# Residue replacements in a nanobody designed against nicotinamidase

The target was nicotinamidase from Actinomycetota: MAGALIVVDLQNDFTPGEPGGALAVPDGHAIVSRVNELARSERFELVVATRDWHPPDHSQFDEQGGSWPVHCVQATEGAELHPDLDRHVIDVILDKGQHSGSDGYSAFEDTSLAETLRARGVNSVTVVGLATDVCVLNTGRDALREGFHVTVDREGTRGIDLEAGDSERALQELRGLGATIT

The starting nanobody, numbered sequentially along its chain, was: EVQLLESGGGEVQPGGSLRLSCAASGFTFSDSVMSWYRQAPGKQREWVSTISPSGTTYYAESVKGRFTISRDNAKNTLYLQMSSLRAEDTAVYYCAKTWSPDIIFINPDLPPYWGQGTLVTVKP

In silico complex, binder last:
């Protein structure tokens, strides 16, 4: 079975740092070493990195009446992939959330991801990245709905936990839907 | 079916300028993400620049500020304006069509659709 690694939104605005990202996930930068380990492992036929790539007036932003601070704005440093992510092992960079009609909570939402994976003969995905309880959760849901075998690597993800326990609930939901949590 | 034909290469002095063109056919150009890649002698092919259907542009760090990618959808033509050329810019330059509009980078070892290339030589 051919597998892919999906590295969800490992971007400057989602990680603590100097200065911290606009929507930093607690301890989000700590996943980078695990993500690089998996990506370098040669277990995957394809390594895909996704990016939130929002217009500056995206409807999900609080300045536009939405729930999130402004983040991952197109062509800004905040939207770039984390500098410690090993770019040499990334095969595809795919942008999402590019219009107000698309929030980009899932790597499959209004993207070519499913078609791209199928065209490469991929039938299983391992999902890592940020945030466990938002984009990882939604990507895992959609991957299962699209018919892929899904693994989520716990060490390779971190959650926002707007409510205590959100990350663990997200992982348990995915497991209940048929994903393997490792 | 997909055809990409690069032109505009040649010899230039350091600090000089060239404009590359890529004539495209066999697909809906206005809906496609288009890119330039280059391959220096003895080196692997590397990404240079990408332009989305809407005109959003992306550049490799090594060319940022010196190269400008553009497109003319009415003429199905992709352009690369190169300025402040350096010896390390010597390469065969390839026009490429990516797999899908939302994909802005593909590993050069994977097969996007490629043109035949045009040689740019920056004299020492």
């Amino acid at each position: 079975m051919a597998g892919a690694l999906i590295v969800v939104d490992l971007q400057n605005d989602f990680t603590p740092g100097e200065p911290g990202g606009a929507l930093a996930v607690p301890d989000g930068h700590a996943i980078v070493s695990r993500v690089n380990e998996l990506a370098r492992s040669e277990r995957f036929e394809l390594v895909v990195a996704t990016r939130d790539w929002h217009p500056p007036d995206h409807s999900q932003f609080d300045e536009q009446g939405g729930s999130w601070p402004v983040h991952c704005v197109q062509a800004t440093e905040g939207a770039e992939l984390h500098p410690d992510l090993d770019r040499h092992v990334i095969d595809v960079i795919l942008d999402k959330g590019q219009h107000s009609g698309s929030d980009g909570y899932s790597a499959f939402e209004d993207t070519s991801l499913a078609e791209t994976l199928r065209a490469r003969g991929v039938n299983s995905v391992t999902v890592v990245g940020l945030a466990t309880d938002v984009c990882v959760l939604n990507t895992g849901r959609d991957a299962l709905r699209e018919g892929f075998h899904v693994t989520v690597d716990r060490e390779g993800t971190r959650g926002i936990d707007l409510e205590a326990g959100d990350s663990e609930r997200a992982l348990q939901e995915l497991r209940g839907l048929g994903a393997t949590i490792t | 079916e997909v055809q990409l034909l690069e032109s505009g290469g040649g010899e230039v002095q350091p600090g000089g300028s060239l404009r590359l063109s890529c004539a495209a056919s066999g697909f809906t150009f206005s809906d496609s993400v288009m890119s330039w890649y280059r391959q220096a002698p003895g080196k692997q092919r590397e990404w240079v620049s990408t332009i989305s259907p809407s005109g959003t542009t992306y550049y490799a760090e090594s060319v940022k500020g010196r190269f400008t990618i553009s497109r003319d959808n009415a003429k199905n033509t992709l352009y690369l304006q190169m300025s402040s050329l350096r010896a390390e810019d010597t390469a065969v330059y390839y026009c490429a069509k990516t797999w899908s509009p939302d994909i802005i980078f593909i590993n050069p070892d994977l097969p996007p659709y490629w043109g035949q290339g045009t040689l740019v030589t920056v004299k020492p």

All structures and changes in binding described here were predicted by computer, and none was measured experimentally.

1. The first round, S100K/I104P in the nanobody's CDR3 loop, came out behind the starting baseline in the prediction. Ser100 had hydrogen-bonded to target Ser112, while Ile104 had packed against target Arg51, Ile93 and Asp95 and made a backbone hydrogen bond with Ile93. Proline lacks an amide hydrogen and may have disturbed that pairing, but the variant could not be placed reliably, and neither replacement could be singled out.

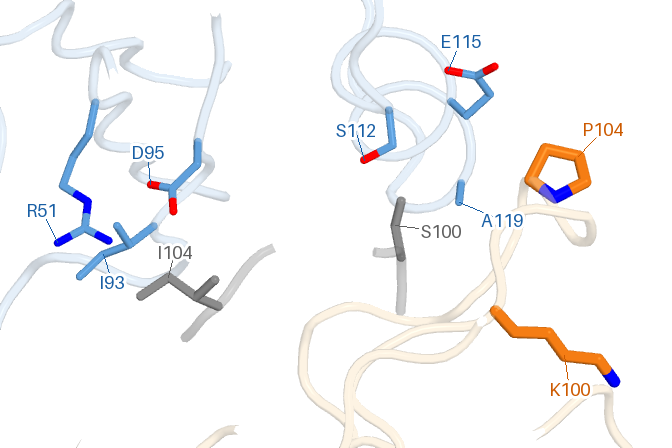
S100K/I104P is laid onto the baseline pose near target Arg51, Ile93, Asp95 and Ser112, with old side chains gray, new ones orange and target residues blue. Dashes in these pictures mark polar contacts in a single prediction; the text goes by what most predictions agree on, which may be fewer bonds.

2. I106N gave a predicted loss. The binder's Ile106 had only grazed target Asp91, and no dependable binding geometry emerged for the asparagine variant. So light a contact did not explain the result, although a hydrophobic side chain here may have helped to organize CDR3.

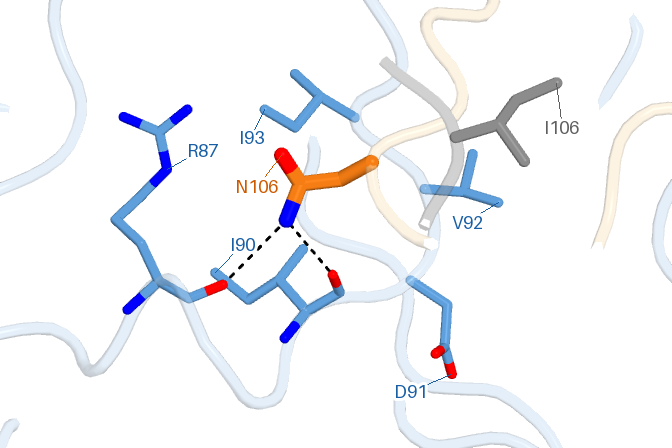
I106N is shown beside target Ile90, Asp91, Val92 and Ile93.

3. With S100R, the design fell behind in the prediction. The small binder serine that had hydrogen-bonded to target Ser112 became a long, positively charged residue, and the nanobody's placement became uncertain. Arginine may have been too large to sit so close to the target helix.

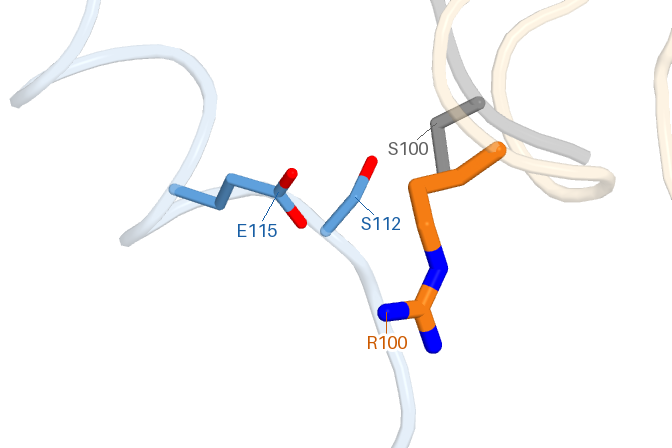
S100R is shown with target Ser112 and Glu115.

4. Y58A/F105Y/N107D produced a predicted loss. In CDR2, Tyr58 had packed against and hydrogen-bonded to target Trp53. In CDR3, Phe105 had lain along target residues 91 to 93, and Asn107 had hydrogen-bonded to target Asp91. Removing the tyrosine ring, adding a hydroxyl to the phenylalanine or bringing a like charge toward Asp91 could each have been costly, but there was no reliable structure to distinguish them.

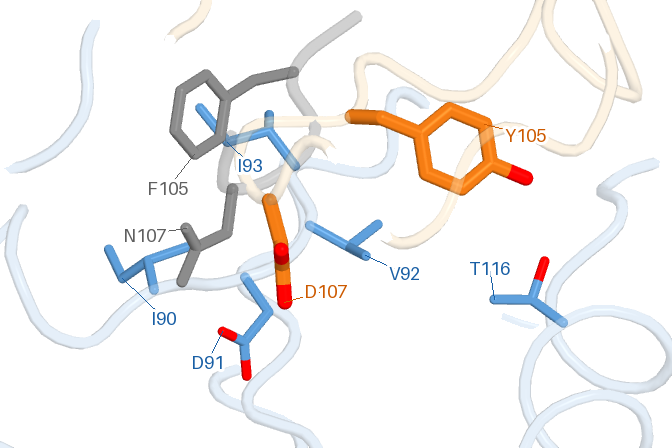
F105Y/N107D is shown near target Asp91, Val92, Ile93 and Thr116.

5. The prediction put S100Q/D102Y behind the baseline. The binder's Asp102 had hydrogen-bonded to both the side chain and backbone of target Ser112, rested against Thr111 and paired with the backbone of Asp95. A short carboxylate suits the start of a helix, where Ser112 lies and backbone amides are exposed. Enlarging both of that serine's partners plausibly disrupted the arrangement, though the new contacts remained unresolved.

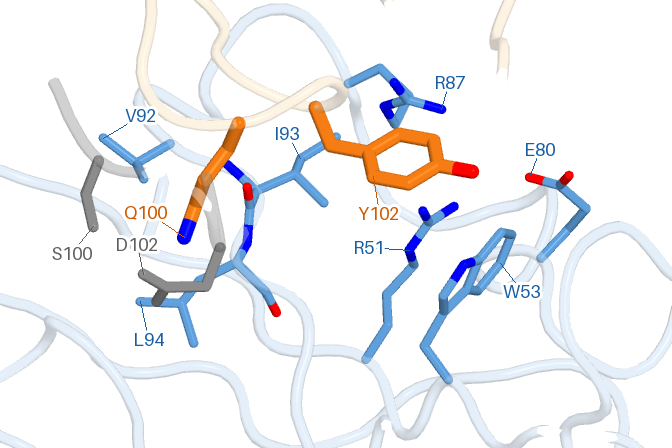
S100Q/D102Y is overlaid on the baseline pose, with target Arg51, Trp53, Val92, Ile93 and Leu94 among the residues drawn.

6. D102N/F105M/L110I registered a predicted loss. The replacements removed the binder's charge beside target Ser112, exchanged the ring on target Val92 and Ile93 for a flexible chain, and moved the branch point of the leucine that had touched target Asp91 and Arg120. Each was chemically modest, yet together they left no trustworthy model of the complex.

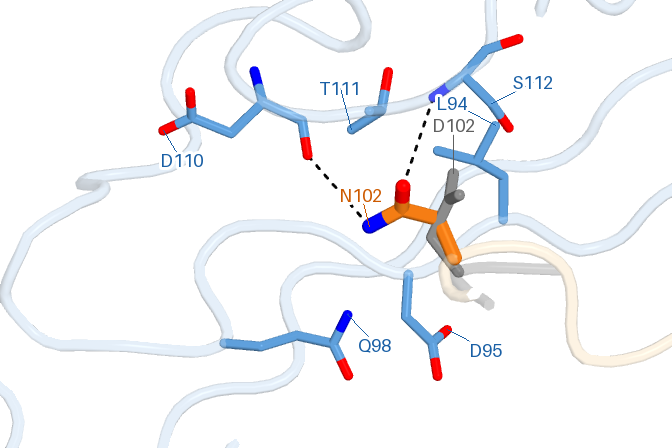
D102N is shown among target Asp95, Thr111 and Ser112.

7. D102W came out behind in the prediction. No well-defined complex was obtained, but this single replacement showed that binder position 102 mattered in its own right. A bulky indole cannot accept hydrogen bonds as a carboxylate does, and probably fitted poorly against target Thr111 and Ser112.

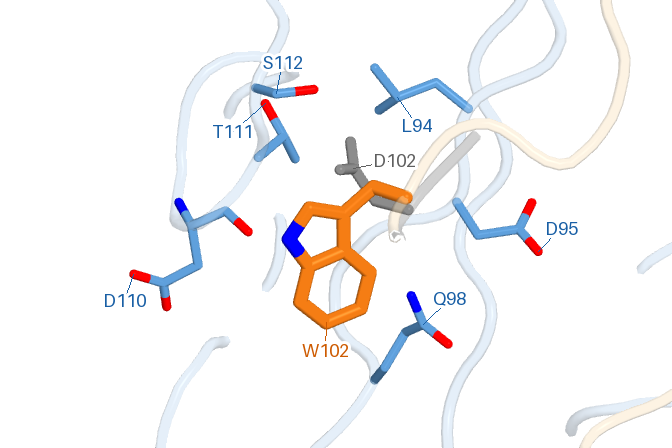
D102W is shown near target Asp95, Asp110, Thr111 and Ser112.

8. A predicted loss followed W99F/I106K/L110H. The binder's Trp99 had rested on target Thr116, Ile106 had brushed Asp91, and Leu110 had lain against Asp91 and Arg120. Making these hydrophobic side chains smaller or more polar may have weakened the packing, although the variant's position was too uncertain to show this.

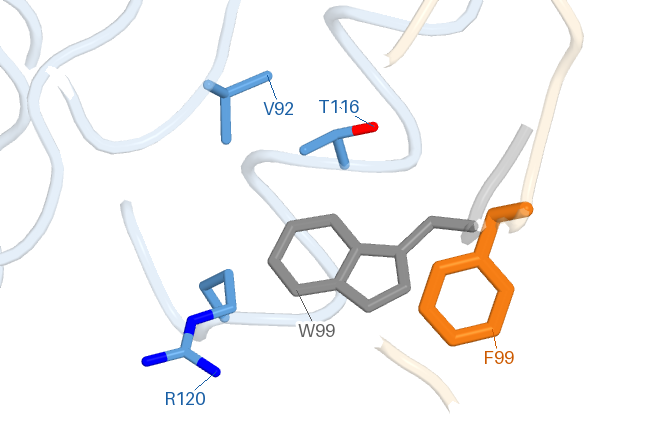
W99F is superimposed on the baseline pose beside target Val92, Thr116 and Arg120.

9. I103V/F105A/I106W finished behind the baseline in the prediction. The binder's Ile103 had covered target Val92 and Leu94, two nonpolar residues on the same face of a strand, and Phe105 had packed alongside. Both side chains shrank while position 106 grew. Lost coverage and crowding were both possible causes, and no firm pose was available to separate them.

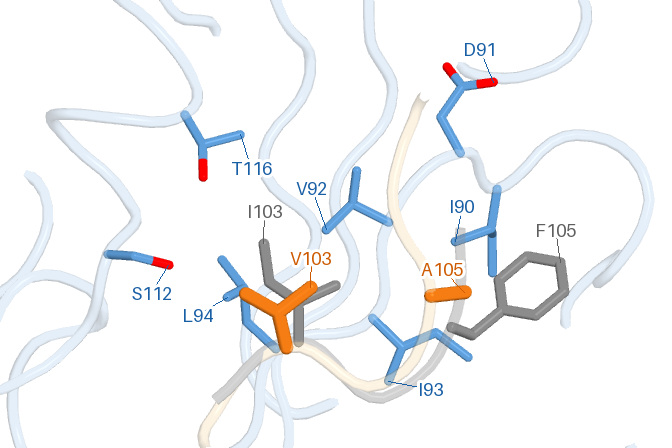
I103V/F105A is shown along target Asp91, Val92, Ile93 and Leu94.

10. For D102P, the outcome was a predicted loss. Proline removed the binder carboxylate that had engaged target Ser112 and constrained the backbone that had paired with target Asp95. Either effect could have explained why the model found no convincing placement.

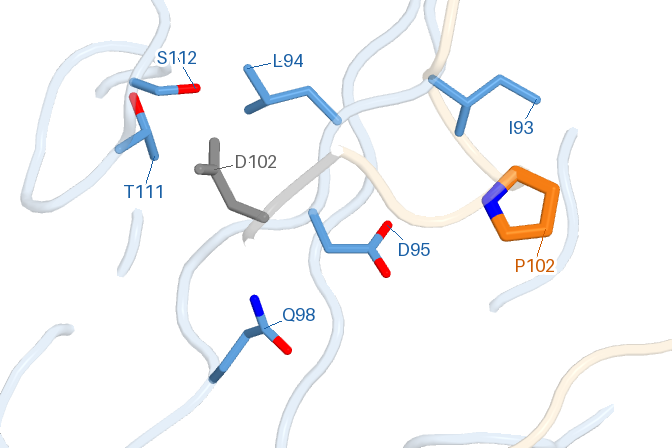
D102P is laid onto the baseline pose near target Asp95, Thr111 and Ser112.

11. I106K, now tried alone, fell behind in the prediction. A binder lysine might have formed a salt bridge with nearby target Asp91, but no reliable pose supported one. Taken with I106N, the result suggested that nonpolar character served this position better than a polar partner for the aspartate.

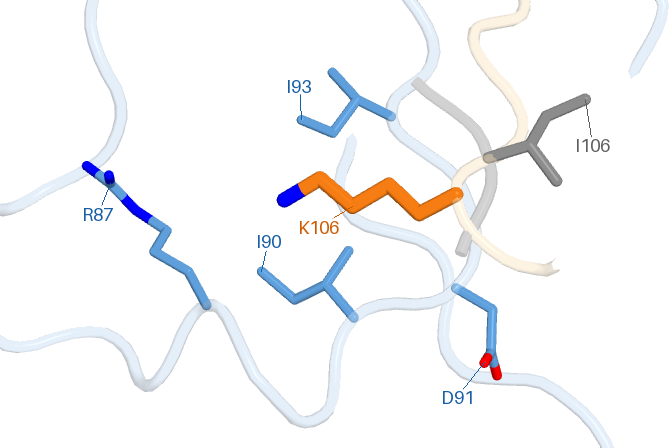
I106K is shown with target Arg87, Ile90, Asp91 and Ile93.

12. W99I/D102P/F105Y led to a predicted loss. Its contacts could not be assigned with confidence. D102P had already been unfavorable alone, and changing the binder's aromatic residues over target Thr116 and Val92 did not rescue it.

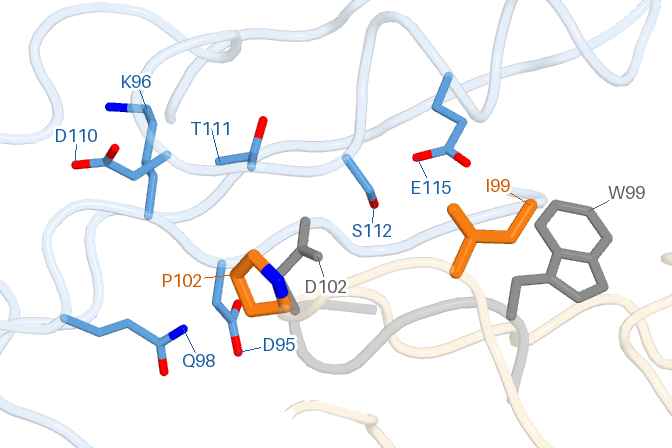
W99I/D102P is shown near target Asp95, Thr111, Ser112 and Glu115.

13. D102W/I103S came out behind in the prediction, leaving the starting design as the baseline. Besides losing the carboxylate at target Ser112, the binder now offered a small polar serine to target Val92 and Leu94. The bound geometry was uncertain, and the tryptophan alone could have accounted for the loss.

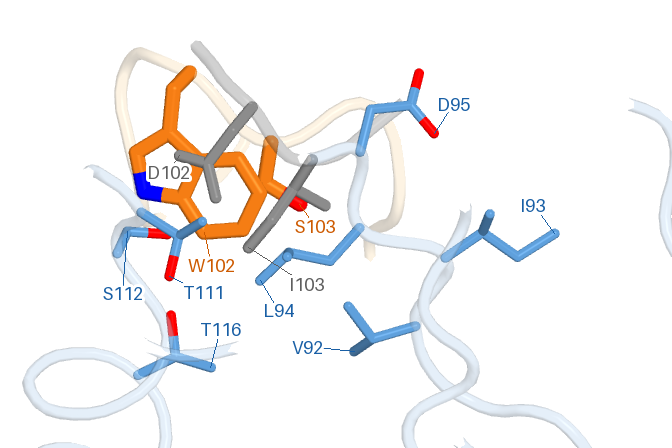
D102W/I103S is overlaid on the baseline pose by target Val92, Leu94, Thr111 and Ser112.

14. P111I brought a large predicted gain and became the baseline. The binder's Pro111 had made only glancing contact with target Arg120, and the isoleucine made no persistent contact with the target, so direct interactions did not explain the gain. Releasing proline's backbone constraint may have let CDR3 settle into a more suitable shape.

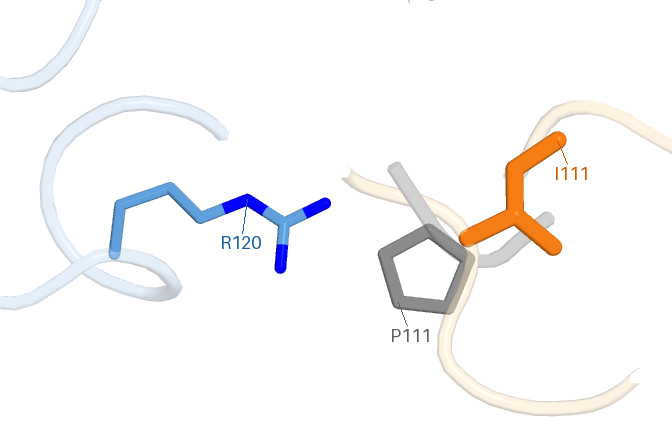
P111I is shown with target Arg120.

15. I104V/L110E came out ahead in the prediction and was carried forward. Binder Val104 kept the isoleucine's packing and backbone hydrogen bond with target Ile93. Leu110 had touched target Asp91 and hydrogen-bonded through its backbone to Arg120, whereas Glu110 packed against Leu46 and Arg120 and formed a salt bridge with the arginine. The nanobody also shifted: its Tyr58 gained packing and a hydrogen bond with target Asp95, and its Trp99 reached Ala119. In exchange, Ser100 lost its bond to target Ser112, Asp102 its backbone bond to Asp95, and Phe105 its contact with Asp91. The charge pair was a plausible contributor, but its effect was not isolated.

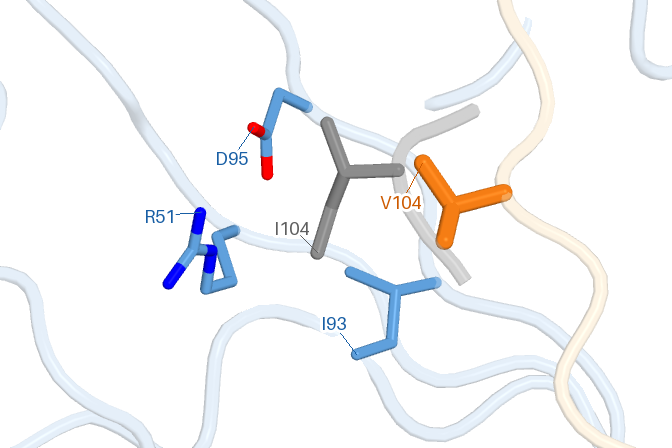
I104V is shown beside target Arg51, Ile93 and Asp95.

16. W99E caused a large predicted loss and was not kept. The binder's indole had packed against target Thr116 and Ala119, while the glutamate found no lasting partner. As the pose moved, binder Tyr58 gave up packing on target Asp95 and returned to Trp53, and Ser100 regained its bond to Ser112. Binder Phe105 lost contact with target Thr116, and Ile106 lost a backbone bond to Asp91. The broad ring therefore seemed to brace CDR3 against the target helix in a way that a charged, flexible chain could not.

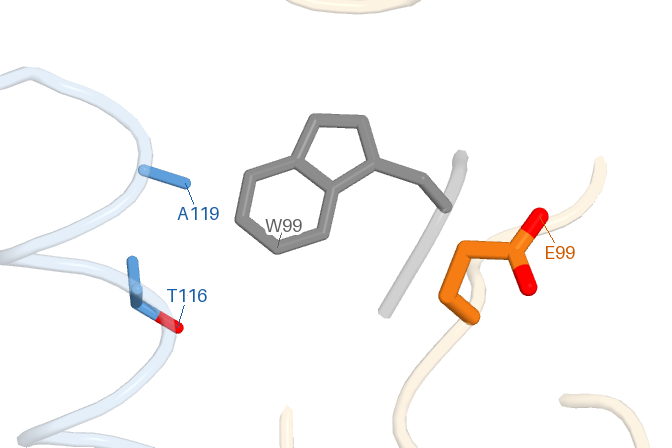
W99E is shown with target Thr116 and Ala119.

17. T98G/F105P/E110L came out far ahead in the prediction and became the baseline. Binder position 98 had no stable target contact before or after. Phe105 had packed against target Val92 and Thr116, whereas Pro105 only skimmed Asp91 and Val92. The restored Leu110 gave up the salt bridge and packed against target Leu46, Asp91 and Arg120. Meanwhile, binder Trp99 left target Ala119, gaining contact with Val92 and a hydrogen bond to Thr116, and binder Ile106 also reached Val92. Removing the phenyl ring may have made room for these neighbors, with glycine and proline reshaping the loop, but no single replacement could be credited.

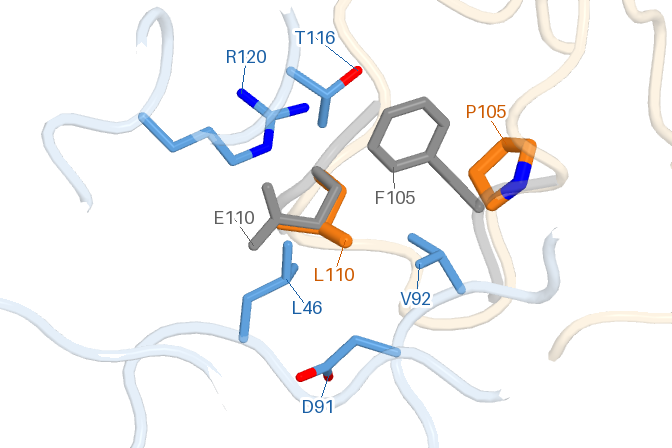
F105P/E110L is shown among target Leu46, Asp91, Val92, Thr116 and Arg120.

The best design overall carried T98G/I104V/F105P/P111I, had a confidently modelled interface and came out far ahead of the start in the prediction: EVQLLESGGGEVQPGGSLRLSCAASGFTFSDSVMSWYRQAPGKQREWVSTISPSGTTYYAESVKGRFTISRDNAKNTLYLQMSSLRAEDTAVYYCAKGWSPDIVPINPDLIPYWGQGTLVTVKP

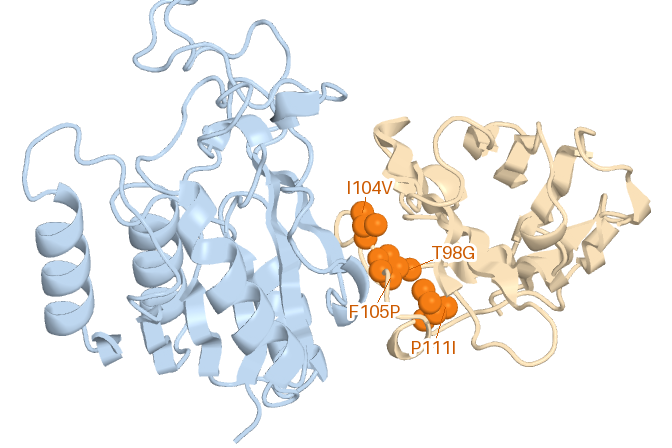
The whole final complex is shown with the target pale blue, the binder pale orange and the side chains that differ from the start as orange spheres.

The predictions favored a CDR3 that paired with the target's backbone, through Val104 to target Ile93 and through Ile106 and Asn107 to target Asp91, with the Asn107 side chain adding a further hydrogen bond. Hydrophobic binder residues surrounded this pairing: Ile103 over target Val92 and Leu94, Ile106 over Val92 and Ile93, and the large ring of Trp99 spanning Val92 and Thr116. The binder's short, acidic Asp102 suited target Ser112. Both leucine and glutamate at binder position 110 appeared in improved designs, with leucine covering target Leu46, Asp91 and Arg120 in the best. From CDR2, Tyr58 hydrogen-bonded to target Asp95 and Thr56 rested on Trp53.

The predictions disfavored glutamate at binder position 99, arginine at 100, tryptophan or proline at 102, and asparagine or lysine at 106. Proline's effect appeared to depend on its place in the loop, since one large predicted gain came from replacing it at 111 and the other accompanied its introduction at 105. Neither position ended with much target contact, which suggested that the shape of the loop mattered alongside the side chains it presented.